The target is dihydroneopterin triphosphate diphosphatase from Pseudomonadota.

Target sequence: MSKKIPVSVLVVVYTPDLQVLMMKRTQKVLTGDFEKDFWQCITGSLDFIDELPHDAAVRELFEETGLNAADFELQDWQHKSTYEIYPQWRHRYADGVVENTEHWFGLKVPSTDMAITLAPLEHTDFQWLPFEQAAALCFSWNNADAIRTLPERINSAEMIG

Starting minibinder sequence: MPLKTDAEILDLLFDAIEASGRPLTKDEELAKLVEILREHGNLAPDRDDDQDDLEYIGLVLEEGVAEKRAAMQ

Co-folded model of the target and the binder:
């Protein structure tokens, strides 16, 4: 059984008016006796050591949403977020690995009228939310942080290009 | 076979904590939870779960452990 690769991607899918696609993570351990939902952006680890983060972002987008990144503008946000892997979770990784590095991407889509095809083993629902509400809904702080950078990233893209 | 319920997982976790004979840190309790979940099939080795799933489960069960501990006074 192959070990997890300590490199992952995060993709914020957004519209020009800053609606953000939020995905409800499938809960397989707990049977739904609890009310807290796990809402997130698109995310996933590299599948192999030499996979480029850009290619992983394309793959995860398609697997989780059915969106073909080639049809839209997939942006490398050139941001690496590093966090510690919990000691009790390190058995999933090669010996000596203690941190995961997450690469941030954005996918600009034209509207919320996108056909979304869920992968039921990964997500059970989706919704579009204004970016501040989306950030407040995130389970993981890094997802919220990435979403909150959208105004800056849109302004920078317009100035450059 | 059916997965263990949230209440059954909580009972197993509480029993494991009490069997240690001393107060455990949050990290030690989380390690016990991981052992229980792996033993009962809820965290399959080949699933692409990450540690946020573990953190989520820990948060959801934290209130239940505290309630059981308070009820022992």
């Amino acid at each position: 059984m192959s070990k997890k690769i300590p490199v992952s991607v995060l993709v914020v899918v957004y519209t020009p008016d800053l609606q953000v696609l939020m995905m409800k993570r499938t809960q397989k351990v707990l049977t739904g006796d609890f009310e807290k939902d796990f809402w997130q952006c698109i995310t996933g680890s590299l599948d192999f050591i030499d996979e480029l983060p850009h290619d992983a972002a394309v793959r995860e987008l398609f697997e989780e949403t059915g969106l073909n990144a080639a049809d839209f503008e997939l942006q490398d946000w050139q941001h690496k977020s590093t966090y510690e892997i919990y000691p009790q979770w390190r058995h999933r990784y090669a010996d000596g690995v203690v941190e995961n590095t997450e690469h941030w991407f954005g996918l600009k889509v034209p509207s919320t009228d996108m056909a979304i095809t869920l992968a039921p083993l990964e997500h059970t629902d989706f919704q579009w939310l204004p970016f501040e509400q989306a950030a407040a809904l995130c389970f993981s702080w890094n997802n919220a942080d990435a979403i909150r950078t959208l105004p800056e990233r849109i302004n920078s893209a317009e100035m450059i290009g | 076979m059916p997965l263990k319920t949230d209440a059954e997982i909580l009972d197993l976790l509480f029993d494991a904590i009490e069997a240690s004979g001393r107060p455990l840190t949050k990290d030690e309790e989380l390690a016990k939870l991981v052992e229980i979940l792996r033993e009962h099939g809820n965290l399959a080795p080949d699933r692409d779960d990450d540690q946020d799933d573990l953190e989520y489960i820990g948060l959801v069960l934290e209130e239940g452990v505290a309630e059981k501990r308070a009820a022992m006074q």

All structures and outcomes here are computed predictions, and none has been tested by experiment.

## Trial 1: D46V and D53L

The starting design is the first baseline. D46V changes a binder loop residue that grazes target M1, and D53L replaces a helix 3 aspartate that forms a salt bridge with target R25.

The pair is predicted to underperform the baseline, and no reliable pose emerges. Leucine cannot pair with arginine's charge, which is a plausible cause, but the two changes are not tested apart.

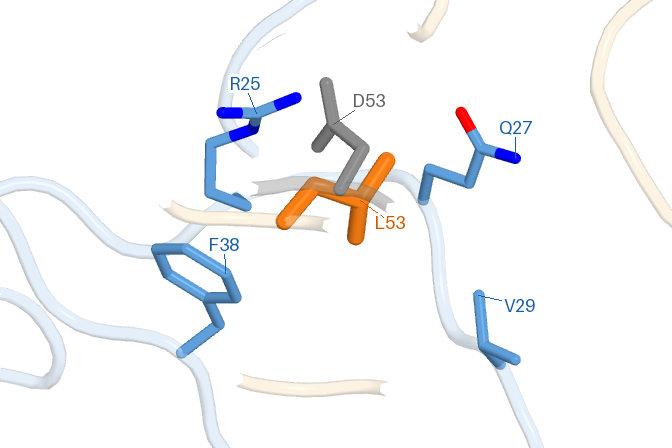
D53L near target R25, Q27, V29 and F38, with the old side chain gray, the new one orange and target residues blue. Throughout, dashed lines are the polar contacts of just the one model drawn; the text counts only contacts that most of the models share.

## Trial 2: Q51D

Binder Q51, in helix 3, hydrogen-bonds to the backbone of target E84 and Y86 and rests against I85, Y86 and W89.

For Q51D, the computed result is a loss of binding relative to the baseline. The variant's placement is uncertain. Aspartate is shorter than glutamine and lacks its hydrogen-bond donor, so it probably cannot satisfy the same backbone groups.

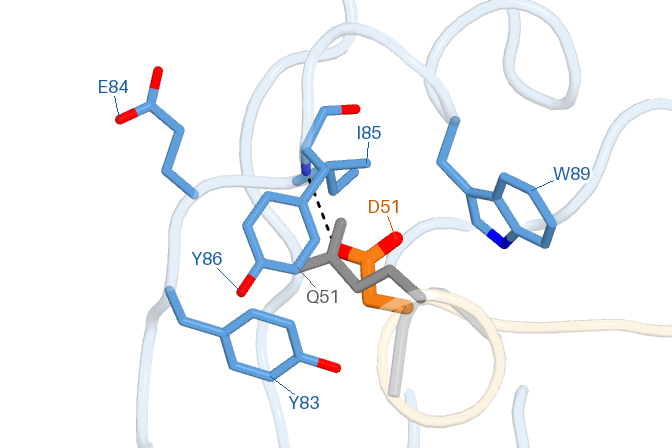
Q51D beside target E84, I85, Y86 and W89.

## Trial 3: D6E

D6E lengthens an acidic side chain in binder helix 1. The aspartate touches target L30 and hydrogen-bonds to the backbone of T31.

Introducing D6E is expected to lower binding, and it gives no dependable pose. Since the charge is unchanged, the likely problem is fitting an extra methylene against this target loop.

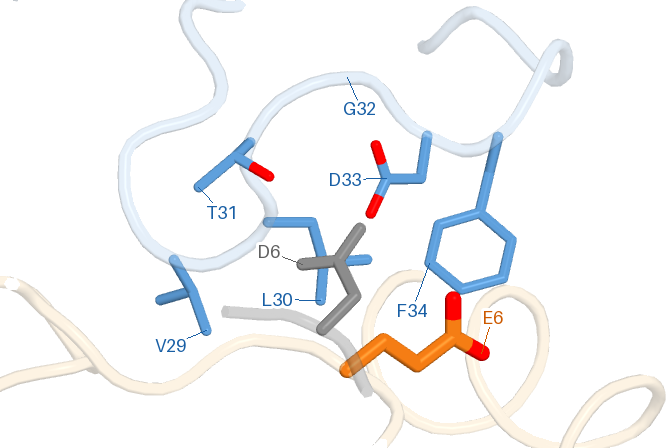
D6E laid onto the baseline pose, near target L30, T31, G32 and D33.

## Trial 4: D27Q and V60Y

D27Q neutralizes a binder helix 2 residue that only brushes target Q88. V60Y enlarges a helix 3 residue nestled against target L30 and F34.

The prediction is a probable impairment, with the binding geometry unresolved. Tyrosine may be too bulky for the space valine fills, although D27Q could also contribute.

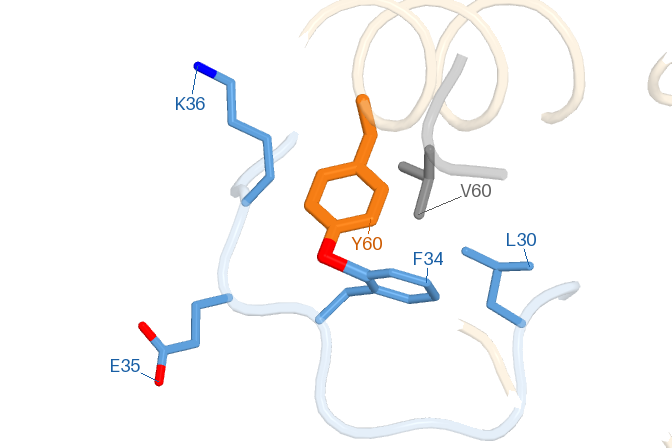
V60Y near target L30, F34 and K36.

## Trial 5: D6N and D52F

D6N removes the binder's charge beside target L30 and T31. D52F replaces a helix 3 aspartate that contacts target F38 and hydrogen-bonds to S140.

Under these changes, predicted affinity goes down, and no convincing complex forms. A phenyl ring cannot make aspartate's hydrogen bonds, but either change could be responsible.

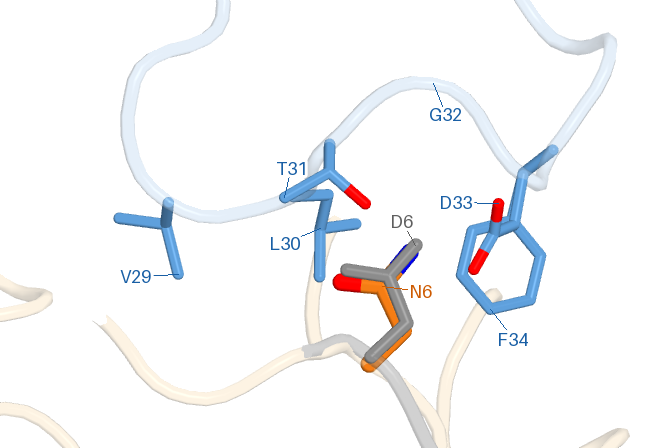
D6N laid onto the baseline pose, beside target L30, T31 and D33.

## Trial 6: D49L

Binder D49 lies in the loop before helix 3. It leans on target W89, and its backbone hydrogen-bonds to target K4.

D49L renders the modelled binder stickier toward the target, and this variant becomes the baseline. The pose shifts, and L49 now meets target V29. Binder D6 gains hydrogen bonds to target T31 and D33, and binder L10 reaches target F34, while binder L37, R38 and L43 lose contacts. Leucine against valine is a natural hydrophobic match, though the benefit may come from the whole rearrangement.

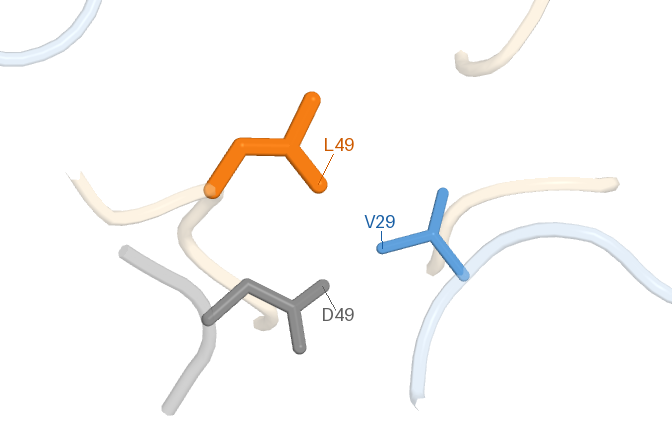
D49L and target V29, with the old binder laid onto the new pose.

## Trial 7: D6E and Q51D

D6E and Q51D now come together. In this baseline, binder D6 hydrogen-bonds along target T31, G32 and D33, while binder Q51 still holds the backbone of target E84 and Y86.

The combination is predicted to underperform the baseline by a wide margin, leaving no trustworthy pose. Each change is unfavorable alone in the starting design, and the shifted pose apparently still depends on close polar fits.

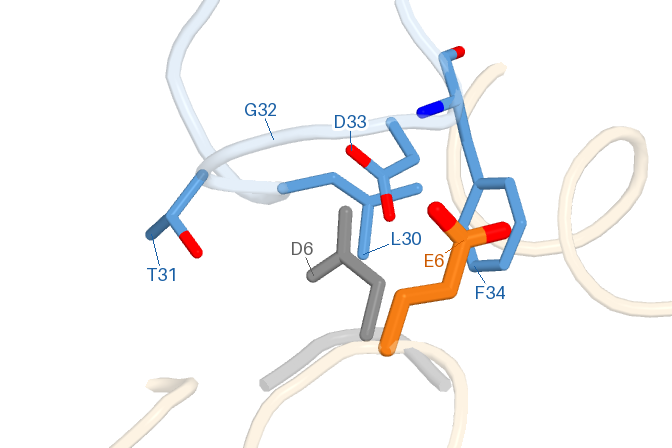
D6E laid onto the baseline pose, along the target loop from L30 to F34.

## Trial 8: L49M

L49M exchanges one hydrophobic side chain for another where the binder loop touches target V29.

The computed result is a large loss of binding relative to the baseline, and the binder cannot be placed with confidence. Hydrophobicity alone seems insufficient here. Leucine's branched shape may seat the loop in a way that flexible, unbranched methionine does not.

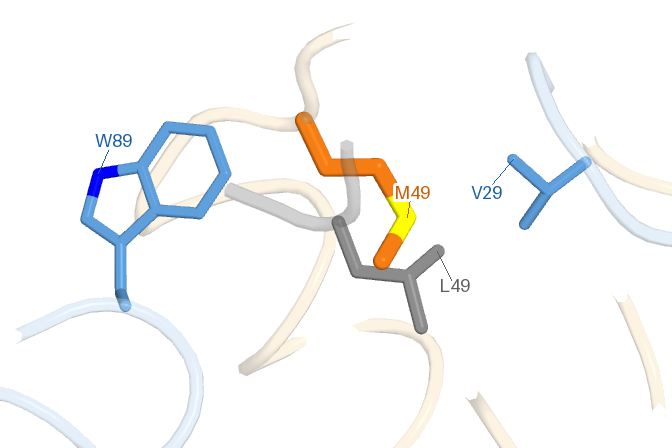
L49M with target V29 and W89.

## Trial 9: L59V and L61F

Both changes lie in binder helix 3. L59V shortens a side chain touching target K36 and F139, and L61F enlarges one with no lasting target contact.

Introducing the pair is predicted to raise binding, and both are carried forward. V59 keeps its contact with F139, and F61 reaches target F34. Binder N42 gains a backbone hydrogen bond with target T31, while binder D6 loses bonds to T31 and D33. The new aromatic contact is an attractive explanation, but neither change is isolated.

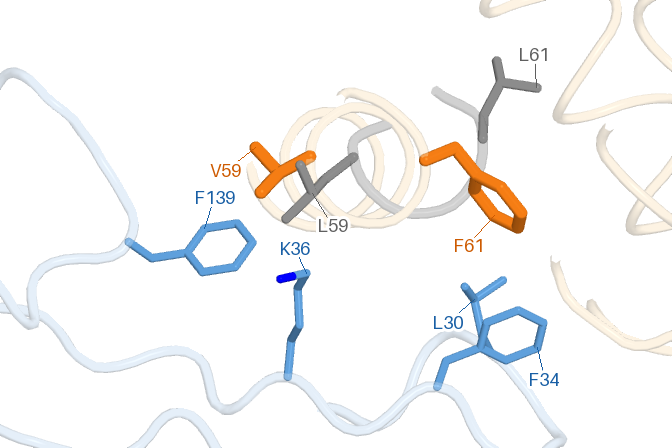
L59V and L61F among target L30, F34, K36 and F139.

## Trial 10: Q51D

Q51D is tried alone on the new baseline, where the glutamine lies against target Y83, I85 and Y86 and bonds to the backbone of E84 and Y86.

A severe impairment is the predicted outcome. Binder D51 still touches target I85 and Y86, along with W89, but the backbone hydrogen bonds are gone. This supports the inference that glutamine's reach and amide group matter more than simply occupying the site.

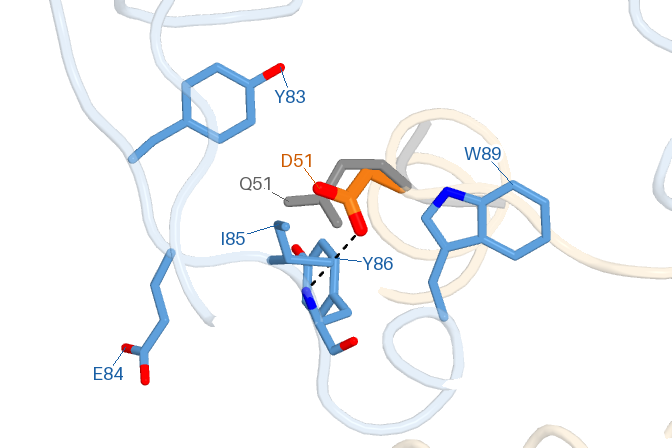
Q51D near target Y83, E84, I85, Y86 and W89.

## Trial 11: R47M and Q51M

R47M replaces a binder loop arginine that hydrogen-bonds to target Q27 and the K28 backbone and touches V29. Q51M replaces the glutamine bonded to the backbone of target E84 and Y86.

Under these changes, computed affinity goes down sharply. M47 keeps the V29 contact and M51 still lies against target Y83, I85 and Y86, but both lose their hydrogen bonds. Packing apparently cannot replace those bonds, though the cost cannot be divided between the positions.

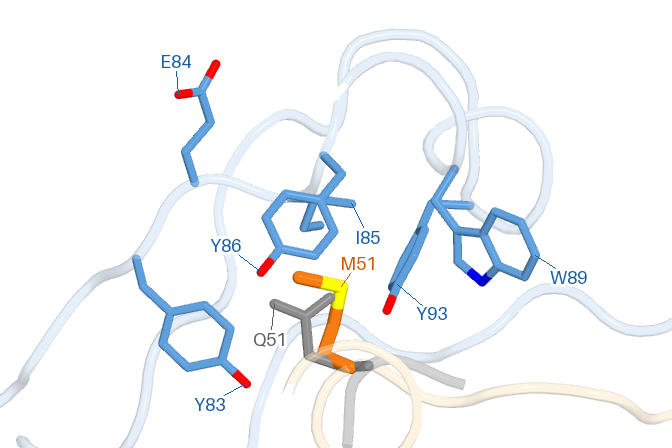
Q51M beside target Y83, E84, I85 and Y86.

## Trial 12: N42Y and D50Q

N42Y alters a binder loop residue that hydrogen-bonds to the backbone of target T31 and touches F34. D50Q neutralizes one that forms a salt bridge with target R25 and rests on W89.

Together they render the binder far less sticky in the prediction, with no settled pose. Tyrosine may crowd the target loop, and glutamine gives up the charge pairing with R25. Either could explain the loss.

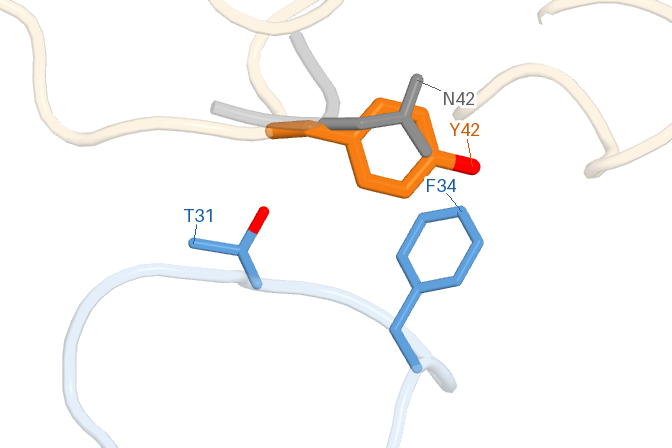
N42Y next to target T31 and F34.

## Trial 13: A7K and L30I

A7K places a lysine in binder helix 1, where alanine makes no consistent target contact. L30I reshapes a binder helix 2 side chain resting on target Y86.

This pair is predicted to outperform the baseline and is kept. K7 lies against target D33 and hydrogen-bonds to it through its own backbone, while I30 stays on Y86. Neighboring binder D6 gains hydrogen bonds to target T31. A positive side chain near acidic D33 may help seat helix 1, although no salt bridge appears and L30I may share the credit.

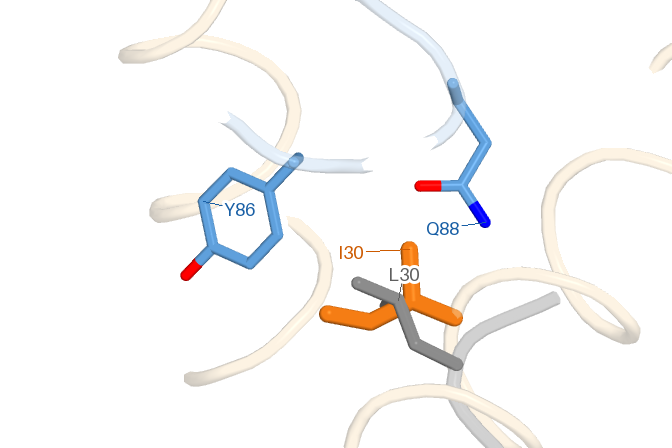
Binder L30I near target Y86 and Q88.

## Trial 14: L49F

L49F puts an aromatic ring in place of the binder leucine that contacts target V29.

The modelled result is a loss of binding relative to the baseline. F49 leaves V29 and only skims target Q88 and W89. Taken with the aspartate and methionine variants, this suggests that the position needs leucine's particular size and shape as well as its nonpolar character.

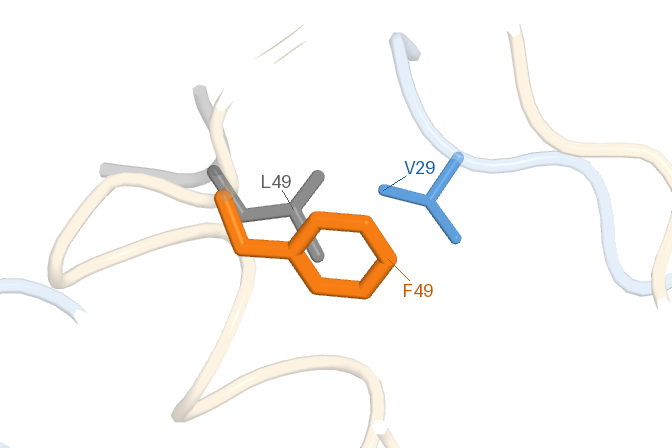
L49F with target V29.

## Trial 15: D6N and Y56F

D6N alters the binder aspartate bonded along target T31, G32 and D33. Y56F removes the hydroxyl from a helix 3 tyrosine that sits among target Q27, L30, K36, F38 and F139 and hydrogen-bonds to the K36 backbone.

Introducing both is expected to lower binding greatly, and no reliable pose remains. Each change roughly preserves shape but alters hydrogen bonding to the target backbone, which probably matters at one or both sites.

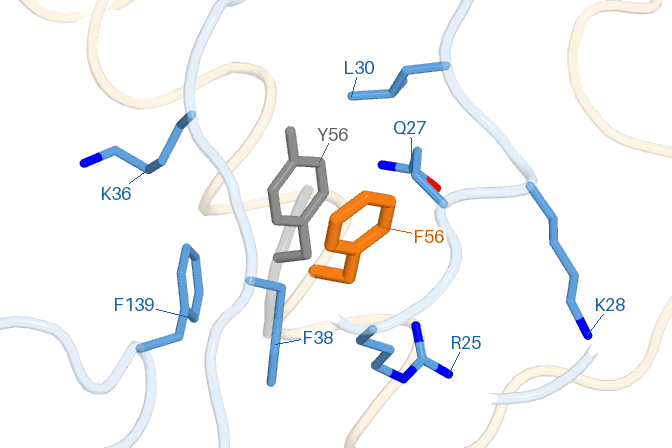
Y56F laid onto the baseline pose, among target Q27, L30, K36, F38 and F139.

## Trial 16: L49F and E55A

L49F again replaces the leucine on target V29. E55A trims a binder helix 3 glutamate lying against target Y86 and F139.

The prediction is a probable impairment, and a large one. This time F49 touches target V29 and W89 and makes a backbone hydrogen bond to R92, and A55 keeps both neighbors. Binder R47 and D48, however, lose hydrogen bonds to target K28 and H91. The drop exceeds that for L49F alone, suggesting that E55A adds a cost, perhaps by covering less of the aromatic surfaces.

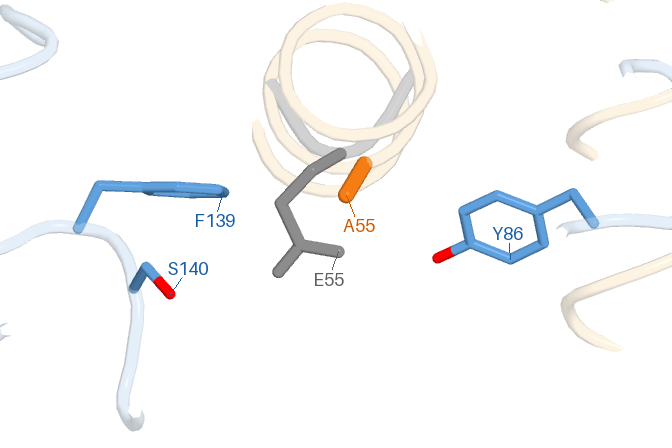
E55A near target Y86, F139 and S140.

## Trial 17: Q51D and D52A

Q51D shortens the binder glutamine bonded to target E84 and Y86. D52A removes the adjacent carboxylate, which in this baseline forms a salt bridge with target R25 and touches F38.

Under this pair, predicted affinity falls steeply. The pose shifts, D51 makes only glancing contacts, and A52 retains F38 but loses R25. Q51D is already damaging alone, so any added cost of the missing salt bridge is unclear.

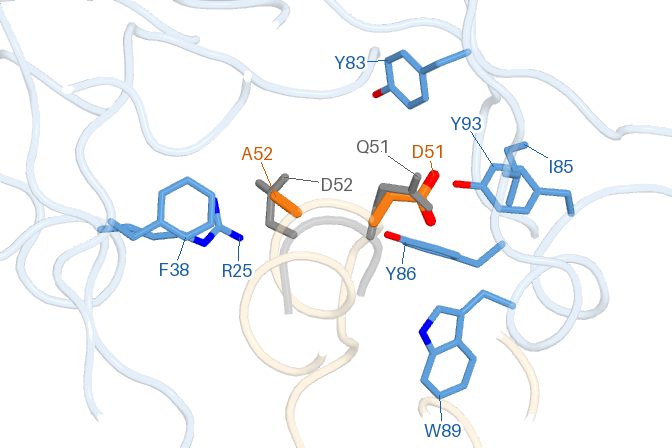
Q51D and D52A with target R25, F38, Y83, I85 and Y86.

## Trial 18: L10V and I30V

L10V and I30V shrink two hydrophobic binder residues, which touch target F34 and Y86 respectively.

The changes leave the modelled binder about as sticky as before, and the baseline is retained. Each valine keeps its predecessor's partner, so these sites seem to tolerate a smaller branched side chain. Binder D6 loses hydrogen bonds to target T31, suggesting that not every bond it makes is essential.

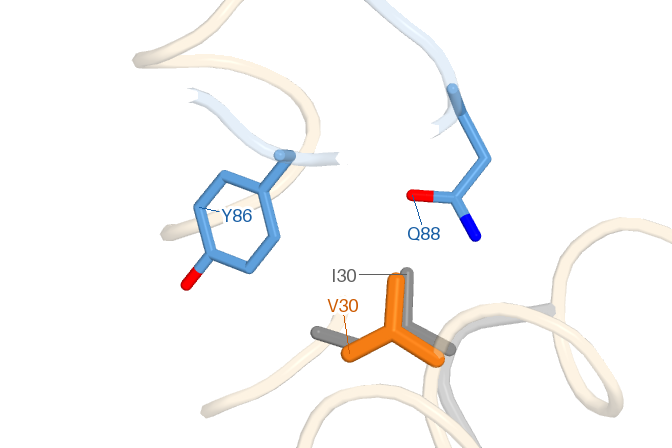
I30V near target Y86 and Q88.

## Trial 19: Y56M and V60M

Y56M replaces the binder tyrosine that lies against target F38 and F139 and bonds to the K36 backbone. V60M lengthens a nearby side chain touching target F34 and K36.

The pair is predicted to underperform the baseline. M56 contacts target R25, Q27, F38 and F139 but makes no hydrogen bond to K36, and M60 touches target L30, F34 and F38. Losing tyrosine's ring and hydroxyl is a likely cause, though V60M may contribute.

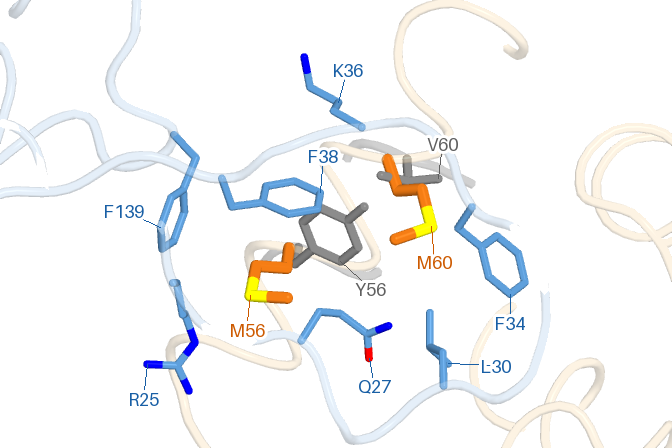
Y56M and V60M among target Q27, L30, F34, K36, F38 and F139.

## What the target wants

The best design in the series is the baseline from trial 13, carrying A7K, L30I, D49L, L59V and L61F. Its predicted binding is far better than that of the starting design, and its interface is modelled with confidence.

Final sequence: MPLKTDKEILDLLFDAIEASGRPLTKDEEIAKLVEILREHGNLAPDRDLDQDDLEYIGVVFEEGVAEKRAAMQ

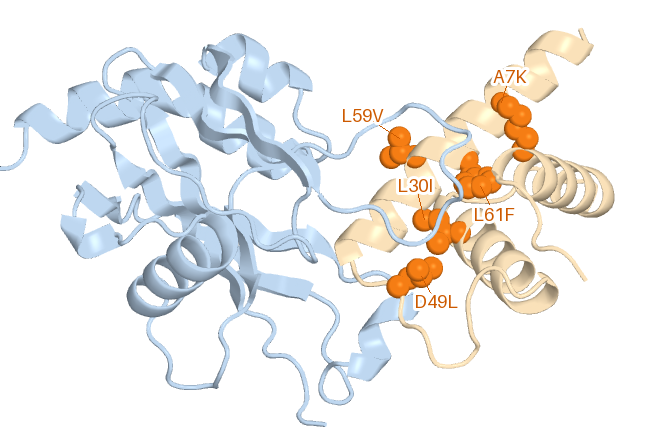
The whole final complex, with the target pale blue, the binder pale orange and side chains that differ from the start as orange spheres.

The predictions favor a binder that hydrogen-bonds to the target's backbone with side chains of a particular length. Single changes support glutamine at binder position 51, facing target E84 and Y86, and aspartate at position 6, facing target T31 to D33. Paired changes suggest, less firmly, keeping binder Y56 for the target K36 backbone and acidic D50, D52 and D53 around target R25.

Among nonpolar contacts, the predictions favor leucine at binder position 49, against target V29, over aspartate, methionine or phenylalanine. They also favor binder V60 and F61 against target F34, V59 against target F139, and K7 beside target D33, although these are tested only in pairs. Binder positions 10 and 30 accept valine.

The changes to avoid, by these predictions, are those that resize or remove a side chain's bond-forming group at the target backbone, neutralize the acids facing target R25, or add bulk at binder positions 49 and 60. Even changes that look conservative, such as D6E and L49M, can be costly where the fit depends on shape.